Our starting design is an 89-residue minibinder, and its target is a bacterial DinB-like domain-containing protein. All structures and binding effects here are computed, and none has been measured.

Target sequence: MTTSLTPFFAGWDVHHQRIVKMIAPLTHEQLLLQSAPHMWHVSILAAHVIGARAFWFHEIMHEGPPEIAGWSGLDDFEESARPVERLVQGLNETWAMIAAVLDRCTLADLDATFERVYPTHMRIFTRQSLIMRVLTHDAHHGGEISQILGMHGVTAIDW

Starting design: SPGSDIHKKYDLNAADYNEEELTDDDYEKIEEINERLEEELLDDLEEKYPGFKEKWLGGYHFEYVPEFAENDDGEDVLQVTVYLIKDNW

Co-folded model of the target and the binder:
Amino acid sequence: MTTSLTPFFAGWDVHHQRIVKMIAPLTHEQLLLQSAPHMWHVSILAAHVIGARAFWFHEIMHEGPPEIAGWSGLDDFEESARPVERLVQGLNETWAMIAAVLDRCTLADLDATFERVYPTHMRIFTRQSLIMRVLTHDAHHGGEISQILGMHGVTAIDW
Amino acid sequence: SPGSDIHKKYDLNAADYNEEELTDDDYEKIEEINERLEEELLDDLEEKYPGFKEKWLGGYHFEYVPEFAENDDGEDVLQVTVYLIKDNW
Repeated sequence: MTTSLTPFFAGWDVHHQRIVKMIAPLTHEQLLLQSAPHMWHVSILAAHVIGARAFWFHEIMHEGPPEIAGWSGLDDFEESARPVERLVQGLNETWAMIAAVLDRCTLADLDATFERVYPTHMRIFTRQSLIMRVLTHDAHHGGEISQILGMHGVTAIDW
Repeated sequence: SPGSDIHKKYDLNAADYNEEELTDDDYEKIEEINERLEEELLDDLEEKYPGFKEKWLGGYHFEYVPEFAENDDGEDVLQVTVYLIKDNW
């Protein structure tokens, strides 16, 4: 099989660009909007999209340049600052990694396996399952961001 | 997150335990220590990061590791460790 994965995932690039479009114009105050006091606000949700991309693709699948490692902690509770320019950079750098994987891999590469090691056990994942996990994760949290912004009258994005 | 290893541990004197045959009372003691360490870990996190329990804890789970080992001081111990592990990205 010589066809890359990219044609099967073309909608993901569109979705990524829509996430960037939602985030890039936000003020500091708009990054702090949330649906409820105990829920994550927009900047944390965006950081969580970035962090999950970096964790699953870079840390688990060993994809992308070494610099990606710095993005996996962006959604950690210890992180003190998530300004819009950092969020946009993280989205674009992690997307460049994902796009390169989709361009390089074919259907034959989907059976590859990767491990996540826990203190008491480990889990095995296929490349197929991790690609789907990160895609659906992007969509889920992208929807949360869009909903929060809409609730507060901030620019509606056509999905 | 990778590299963020949140845990708390307590060392019991290994000489007080039979590594090949832990008793029901031994397991009960370990469970009591697990509960204490869990509570202490969460209290420490909440103090340093107010709101942690309400806003962040739901993305984590605990894992419990009792292990016969040598600690940093060279002592033979039954080390009881509680880990707080990020669930799913």

The binder's Ile6, Leu45, Tyr49, Phe52, Trp56 and Tyr60 gather around Phe77, in a target loop, while its second helix lies against the target's His38 and Trp40. The binder's second and third strands meet target residues Tyr118 to Thr120, and its Lys86 forms salt bridges with the target's Asp75 and Asp76. We begin with this design as the incumbent, the best so far.

## Trial 1

The model's output for L45F, Y64S and D87L together is severely impaired binding. Before, the binder's Leu45 rests against target Phe77, Tyr64 grazes target Thr120, and Asp87 has a backbone hydrogen bond with target Arg116. The variant cannot be placed reliably, so we cannot read its contacts or single out a mutation.

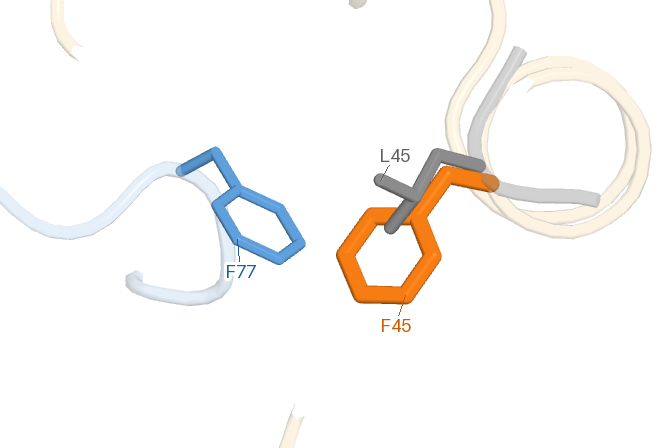
L45F beside target Phe77, with the old side chain gray, the new one orange and the target blue. Dashes in these pictures mark polar contacts in a single prediction; a bond that most other predictions lack is treated as absent in the text.

## Trial 2

For the F52Y variant, predicted affinity declines. Phe52, in the binder's second helix, lies against target Phe77, whereas tyrosine gives up that contact and only brushes the target's Ile44 and Arg82. The added hydroxyl may be awkward to accommodate in this hydrophobic cluster.

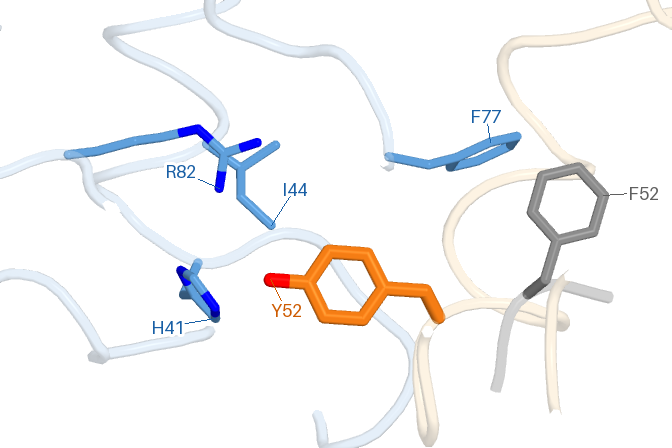
F52Y with target His41, Ile44, Phe77 and Arg82.

## Trial 3

When Y49L is introduced into the incumbent, modelled binding weakens. This binder loop residue goes from touching the target's Phe77 and Glu78 to touching only Phe77, and binder Tyr60 loses Phe77. A new salt bridge from binder Lys48 to target Glu78 apparently cannot make up for the broad aromatic ring.

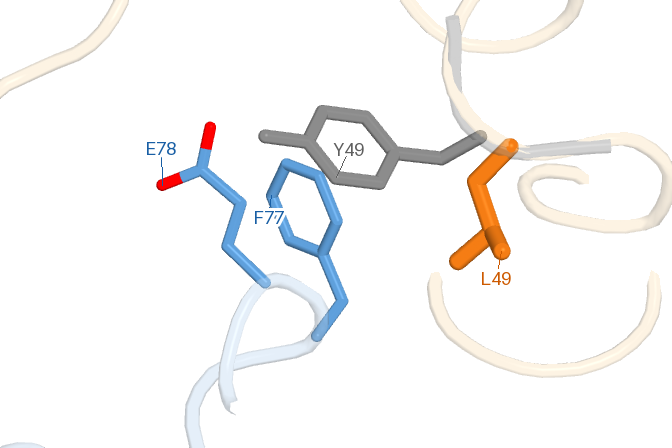
Y49L with target Phe77 and Glu78.

## Trial 4

Between the incumbent and the variant carrying F52W, K55M and I85G, the better predicted binder is the incumbent, by far. Trp52 still reaches target Phe77, and Met55 keeps the backbone hydrogen bond to target Trp40 but no longer leans on it. Glycine, in the third strand, gives up Ile85's contact with the target's Tyr118 and Pro119.

Hydrogen bonds from binder Glu63 to target Thr120 and from binder Lys86 to target Arg116 also vanish. Glycine may loosen the sheet, but the mutations' effects cannot be separated.

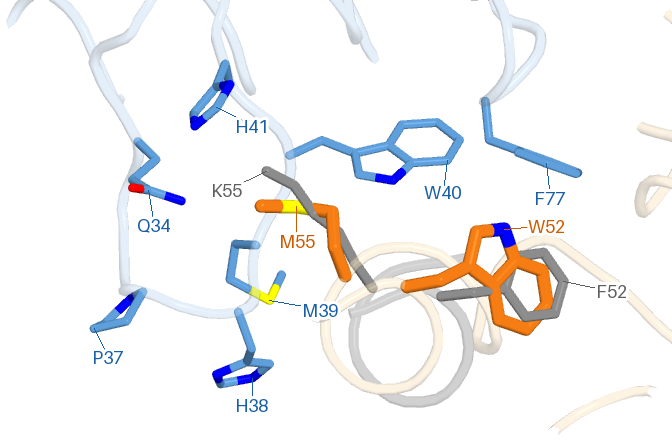
K55M and F52W with target Gln34, Pro37 to His41, and Phe77.

## Trial 5

The model reports essentially unaltered binding for K55T. In the second helix, threonine trades lysine's packing against target Trp40 for a hydrogen bond to target His38's backbone. Its own backbone still bonds to Trp40, and the exchange seems roughly even.

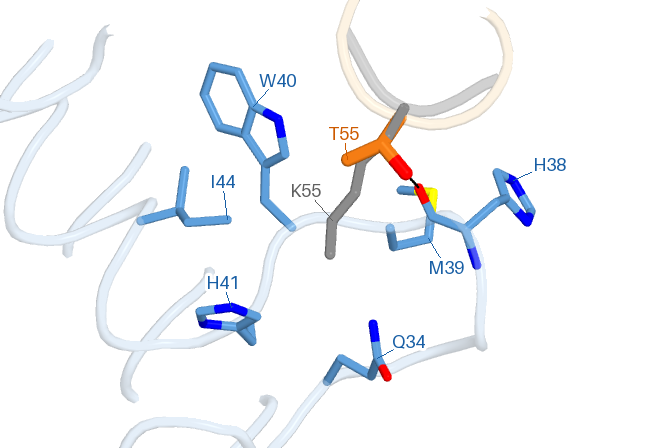
K55T with target Gln34, His38 to His41, and Ile44.

## Trial 6

For the K86E variant, computed affinity drops sharply. Lys86, in the third strand, pairs with the target's Asp75 and Asp76 and has a backbone hydrogen bond with target Arg116. Glutamate loses all of this, merely skimming Arg116, and its negative charge is probably repelled by the aspartates.

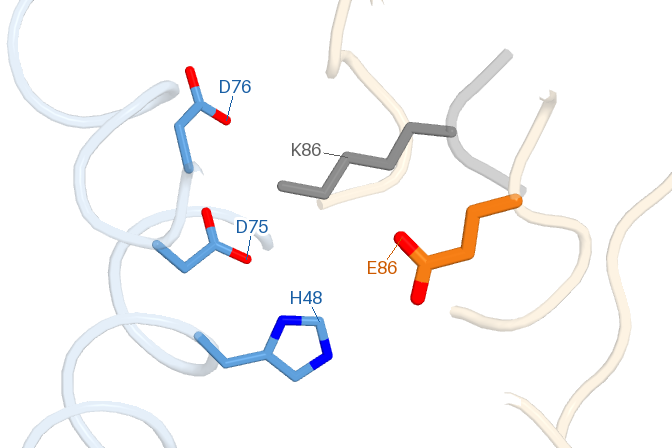
K86E with target His48, Asp75 and Asp76.

## Trial 7

When A69F enters the incumbent, predicted binding holds steady. Neither side chain at this second-strand position makes lasting contact with the target, so the ring presumably has nothing to grip.

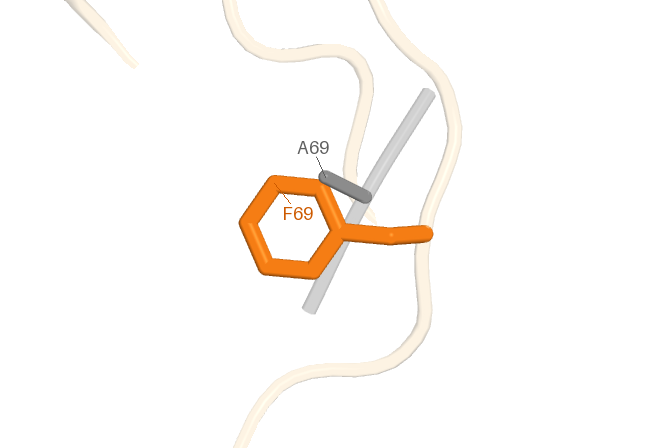
A69F, with no target residue near enough to draw.

## Trial 8

Of the incumbent and the variant with P2R, A15S and Y27L, neither is clearly the better predicted binder. Near the binder's N-terminus, Pro2 sits against the target's Phe55 and Ser72, while arginine only skims target Ser72 and Asp76. Binder positions 15 and 27 stay off the interface, and its Lys55 gains a hydrogen bond to target His41. The proline's contacts look dispensable, though effects could cancel.

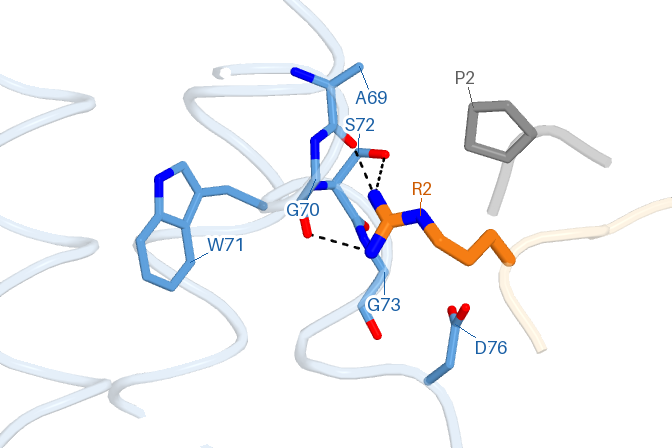
P2R, with the old binder laid onto the new pose, beside target Ala69 to Gly73 and Asp76.

## Trial 9

The model's verdict on K86L is greatly impaired binding. No dependable pose emerges, so the new contacts are unknown. Leucine cannot form lysine's salt bridges with the target's Asp75 and Asp76, which suggests that removing the positive charge is costly even without reversing it.

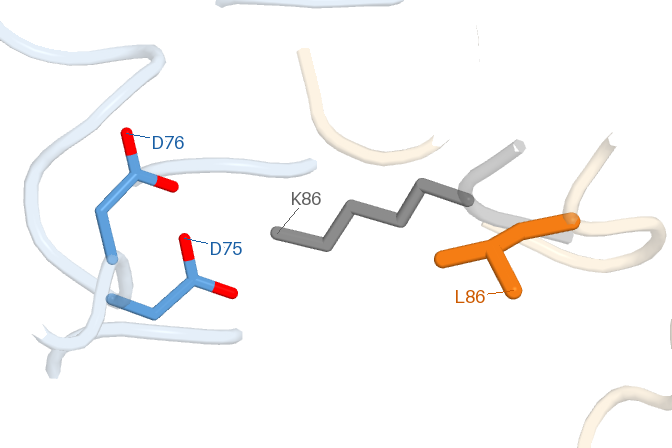
K86L with target Asp75 and Asp76.

## Trial 10

For the variant combining G59Q, F62L and N88Y, predicted affinity improves, and it becomes the incumbent. In the second helix, Gln59 reaches target Trp40, which glycine did not, while binder Lys55 shifts its packing from Trp40 to target His38. Position 62 makes no steady contact either way.

In the binder's tail, Asn88 hardly meets target Trp56, but Tyr88 settles against the target's helical Ala52 and Phe55, a nonpolar surface suited to a ring. Binder Trp89 adds a backbone hydrogen bond with target His141. The added packing plausibly helps, but we cannot yet credit any one mutation.

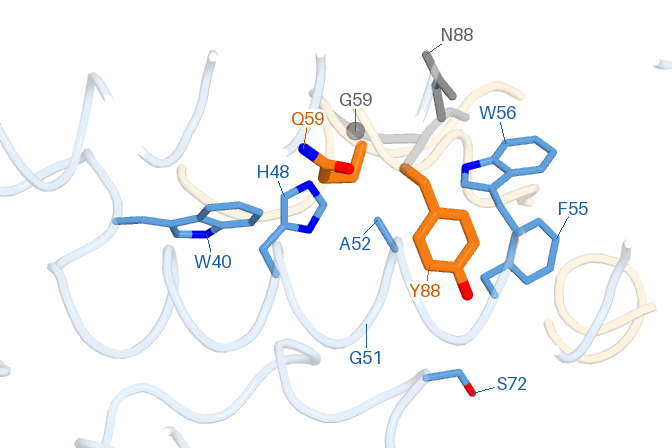
N88Y and G59Q with target Trp40, His48, Gly51, Ala52, Phe55, Trp56 and Ser72.

## Trial 11

When K55Y is introduced into the new incumbent, computed binding declines. Here the binder's Lys55 forms a salt bridge with target Glu79. Tyrosine keeps the hydrogen bonds to the target's Pro37 and Trp40 and lies along His38, Met39 and Trp40, but loses Glu79. That may explain the cost, although uncharged threonine is tolerated in the starting design, so bulk or context could also matter.

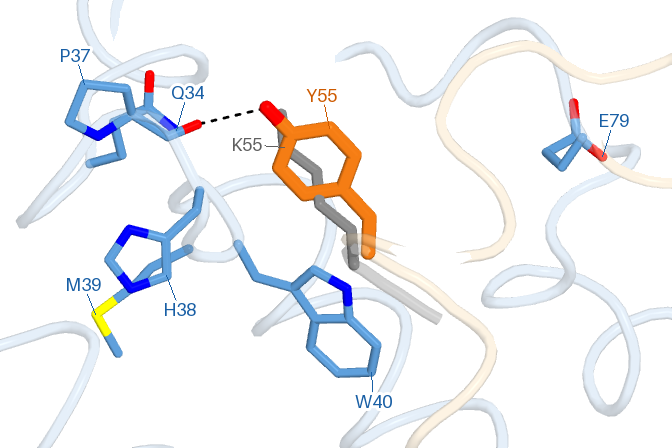
K55Y with target Gln34, Pro37 to Trp40, and Glu79.

## Trial 12

Comparing the incumbent with the Y60V, E63N and W89Q variant, the model strongly prefers the incumbent. In the second strand, Val60 still touches target Phe77. The shorter Asn63 meets target Pro119 but loses glutamate's contact with target Tyr118 and its hydrogen bonds to Thr120.

At the binder's tip, Gln89 keeps a backbone hydrogen bond with target His141 but loses those with His48 and His137. Binder Lys86 also loses its salt bridge to target Asp76. With losses so widespread, no single cause stands out.

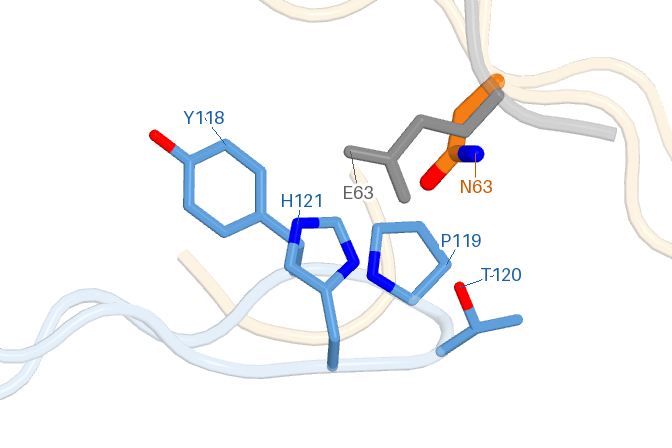
E63N with target Tyr118, Pro119, Thr120 and His121.

## Trial 13

The model returns badly impaired binding for Y60K. Lysine still touches target Phe77, but a flexible, charged chain probably substitutes poorly for a ring in this cluster. The binder's His61 loses target Tyr118 and its Trp89 loses target His48, while its Tyr88 gains contacts with the target's His48, Ser72 and Asp75. This reshuffling only partly explains so large a drop.

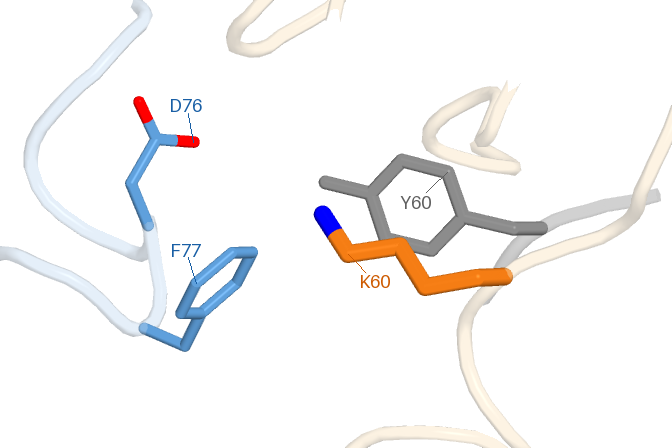
Y60K with target Asp76 and Phe77.

## Trial 14

For K86L, now in the current incumbent, predicted affinity falls steeply. This time we have a pose: leucine keeps the backbone hydrogen bond with target Arg116 and touches target Phe77, but the salt bridges to Asp75 and Asp76 are gone. The binder's Trp56 and Tyr60 also lose the target's Ile44 and Phe77, respectively. Hydrophobic contact apparently cannot replace the charge pairing.

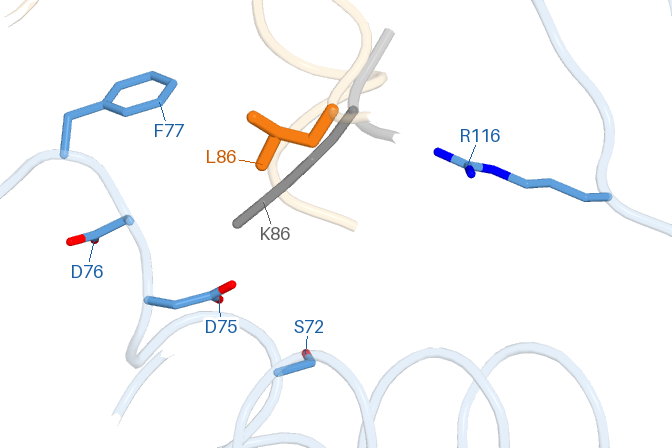
K86L with target Ser72, Asp75, Asp76, Phe77 and Arg116.

## Trial 15

When I85V is introduced, modelled binding improves, and this variant becomes the incumbent. Both side chains rest against the target's Tyr118 and Pro119, so the contacts do not explain the gain. Valine keeps the branching that suits a strand and, being one carbon smaller, may fit more comfortably.

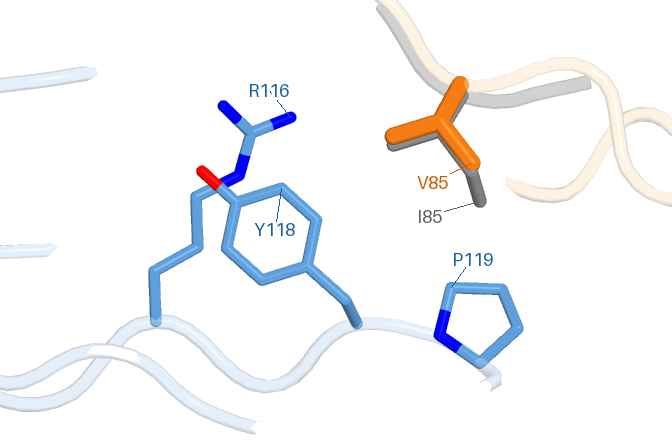
I85V with target Arg116, Tyr118 and Pro119.

## Trial 16

Of the incumbent and the D87S variant, the better predicted binder is the incumbent. In the binder's tail, aspartate only grazes target Trp56, and serine grazes target Trp56 and Arg116. Neighbouring Tyr88 loses its backbone hydrogen bond with target His137, so Asp87 may help indirectly by positioning the tail.

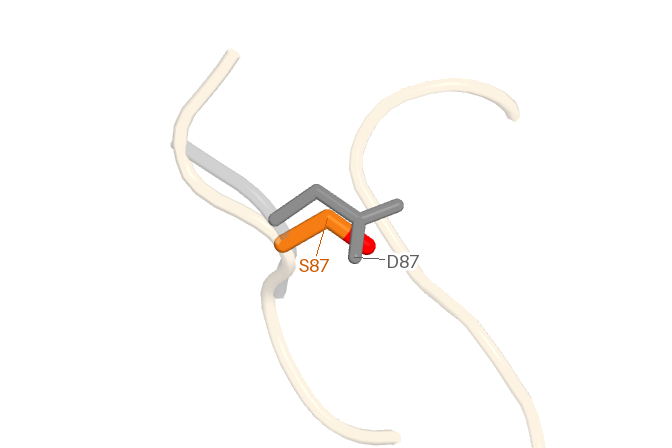
D87S, with no target residue close enough to draw.

## Trial 17

The model's output for Y88G is impaired binding. Glycine loses the ring's contact with the target's Ala52 and Phe55 and the backbone hydrogen bond with His137. Farther away, binder Lys55 loses its salt bridge to target Glu79, and new packing around the target's Asp76 to Glu78 does not appear to compensate. This lone mutation supports a contribution from Tyr88, though glycine's flexibility may add to the cost.

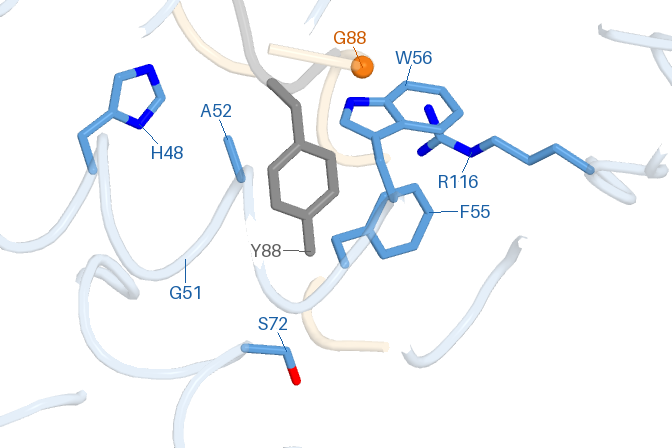
Y88G with target His48, Gly51, Ala52, Phe55, Trp56, Ser72 and Arg116.

## What the target asks of a binder

The best design overall comes from trial 15 and carries G59Q, F62L, I85V and N88Y. Its interface is modelled with confidence, and its predicted binding is far better than the starting design's.

Final design: SPGSDIHKKYDLNAADYNEEELTDDDYEKIEEINERLEEELLDDLEEKYPGFKEKWLGQYHLEYVPEFAENDDGEDVLQVTVYLVKDYW

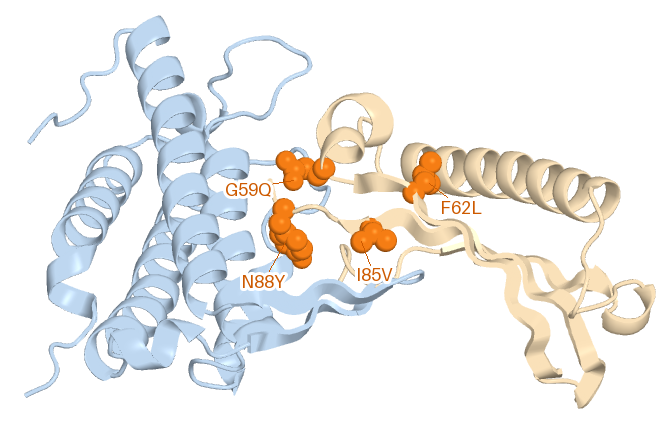
The final complex, with the target pale blue, the binder pale orange and the side chains that differ from the start as orange spheres.

The predictions favor a positive charge at binder position 86, facing the target's Asp75 and Asp76, and aromatic rings around target Phe77, supplied by Tyr49, Phe52 and Tyr60 alongside the untested Trp56. They favor a compact valine at binder position 85 against target Tyr118 and Pro119, and tyrosine at 88 against target Ala52 and Phe55, with Asp87 retained beside it. Binder Lys55 suits the target's Glu79, while the binder's Gln59 at target Trp40 and Glu63 at target Thr120 look useful but are never tested alone.

On the binder, the predictions argue against an acidic or hydrophobic residue at 86, lysine at 60, tyrosine at 52 or 55, and giving up the rings at 49 or 88. Adding bulk away from the interface, as at position 69, brings no predicted gain.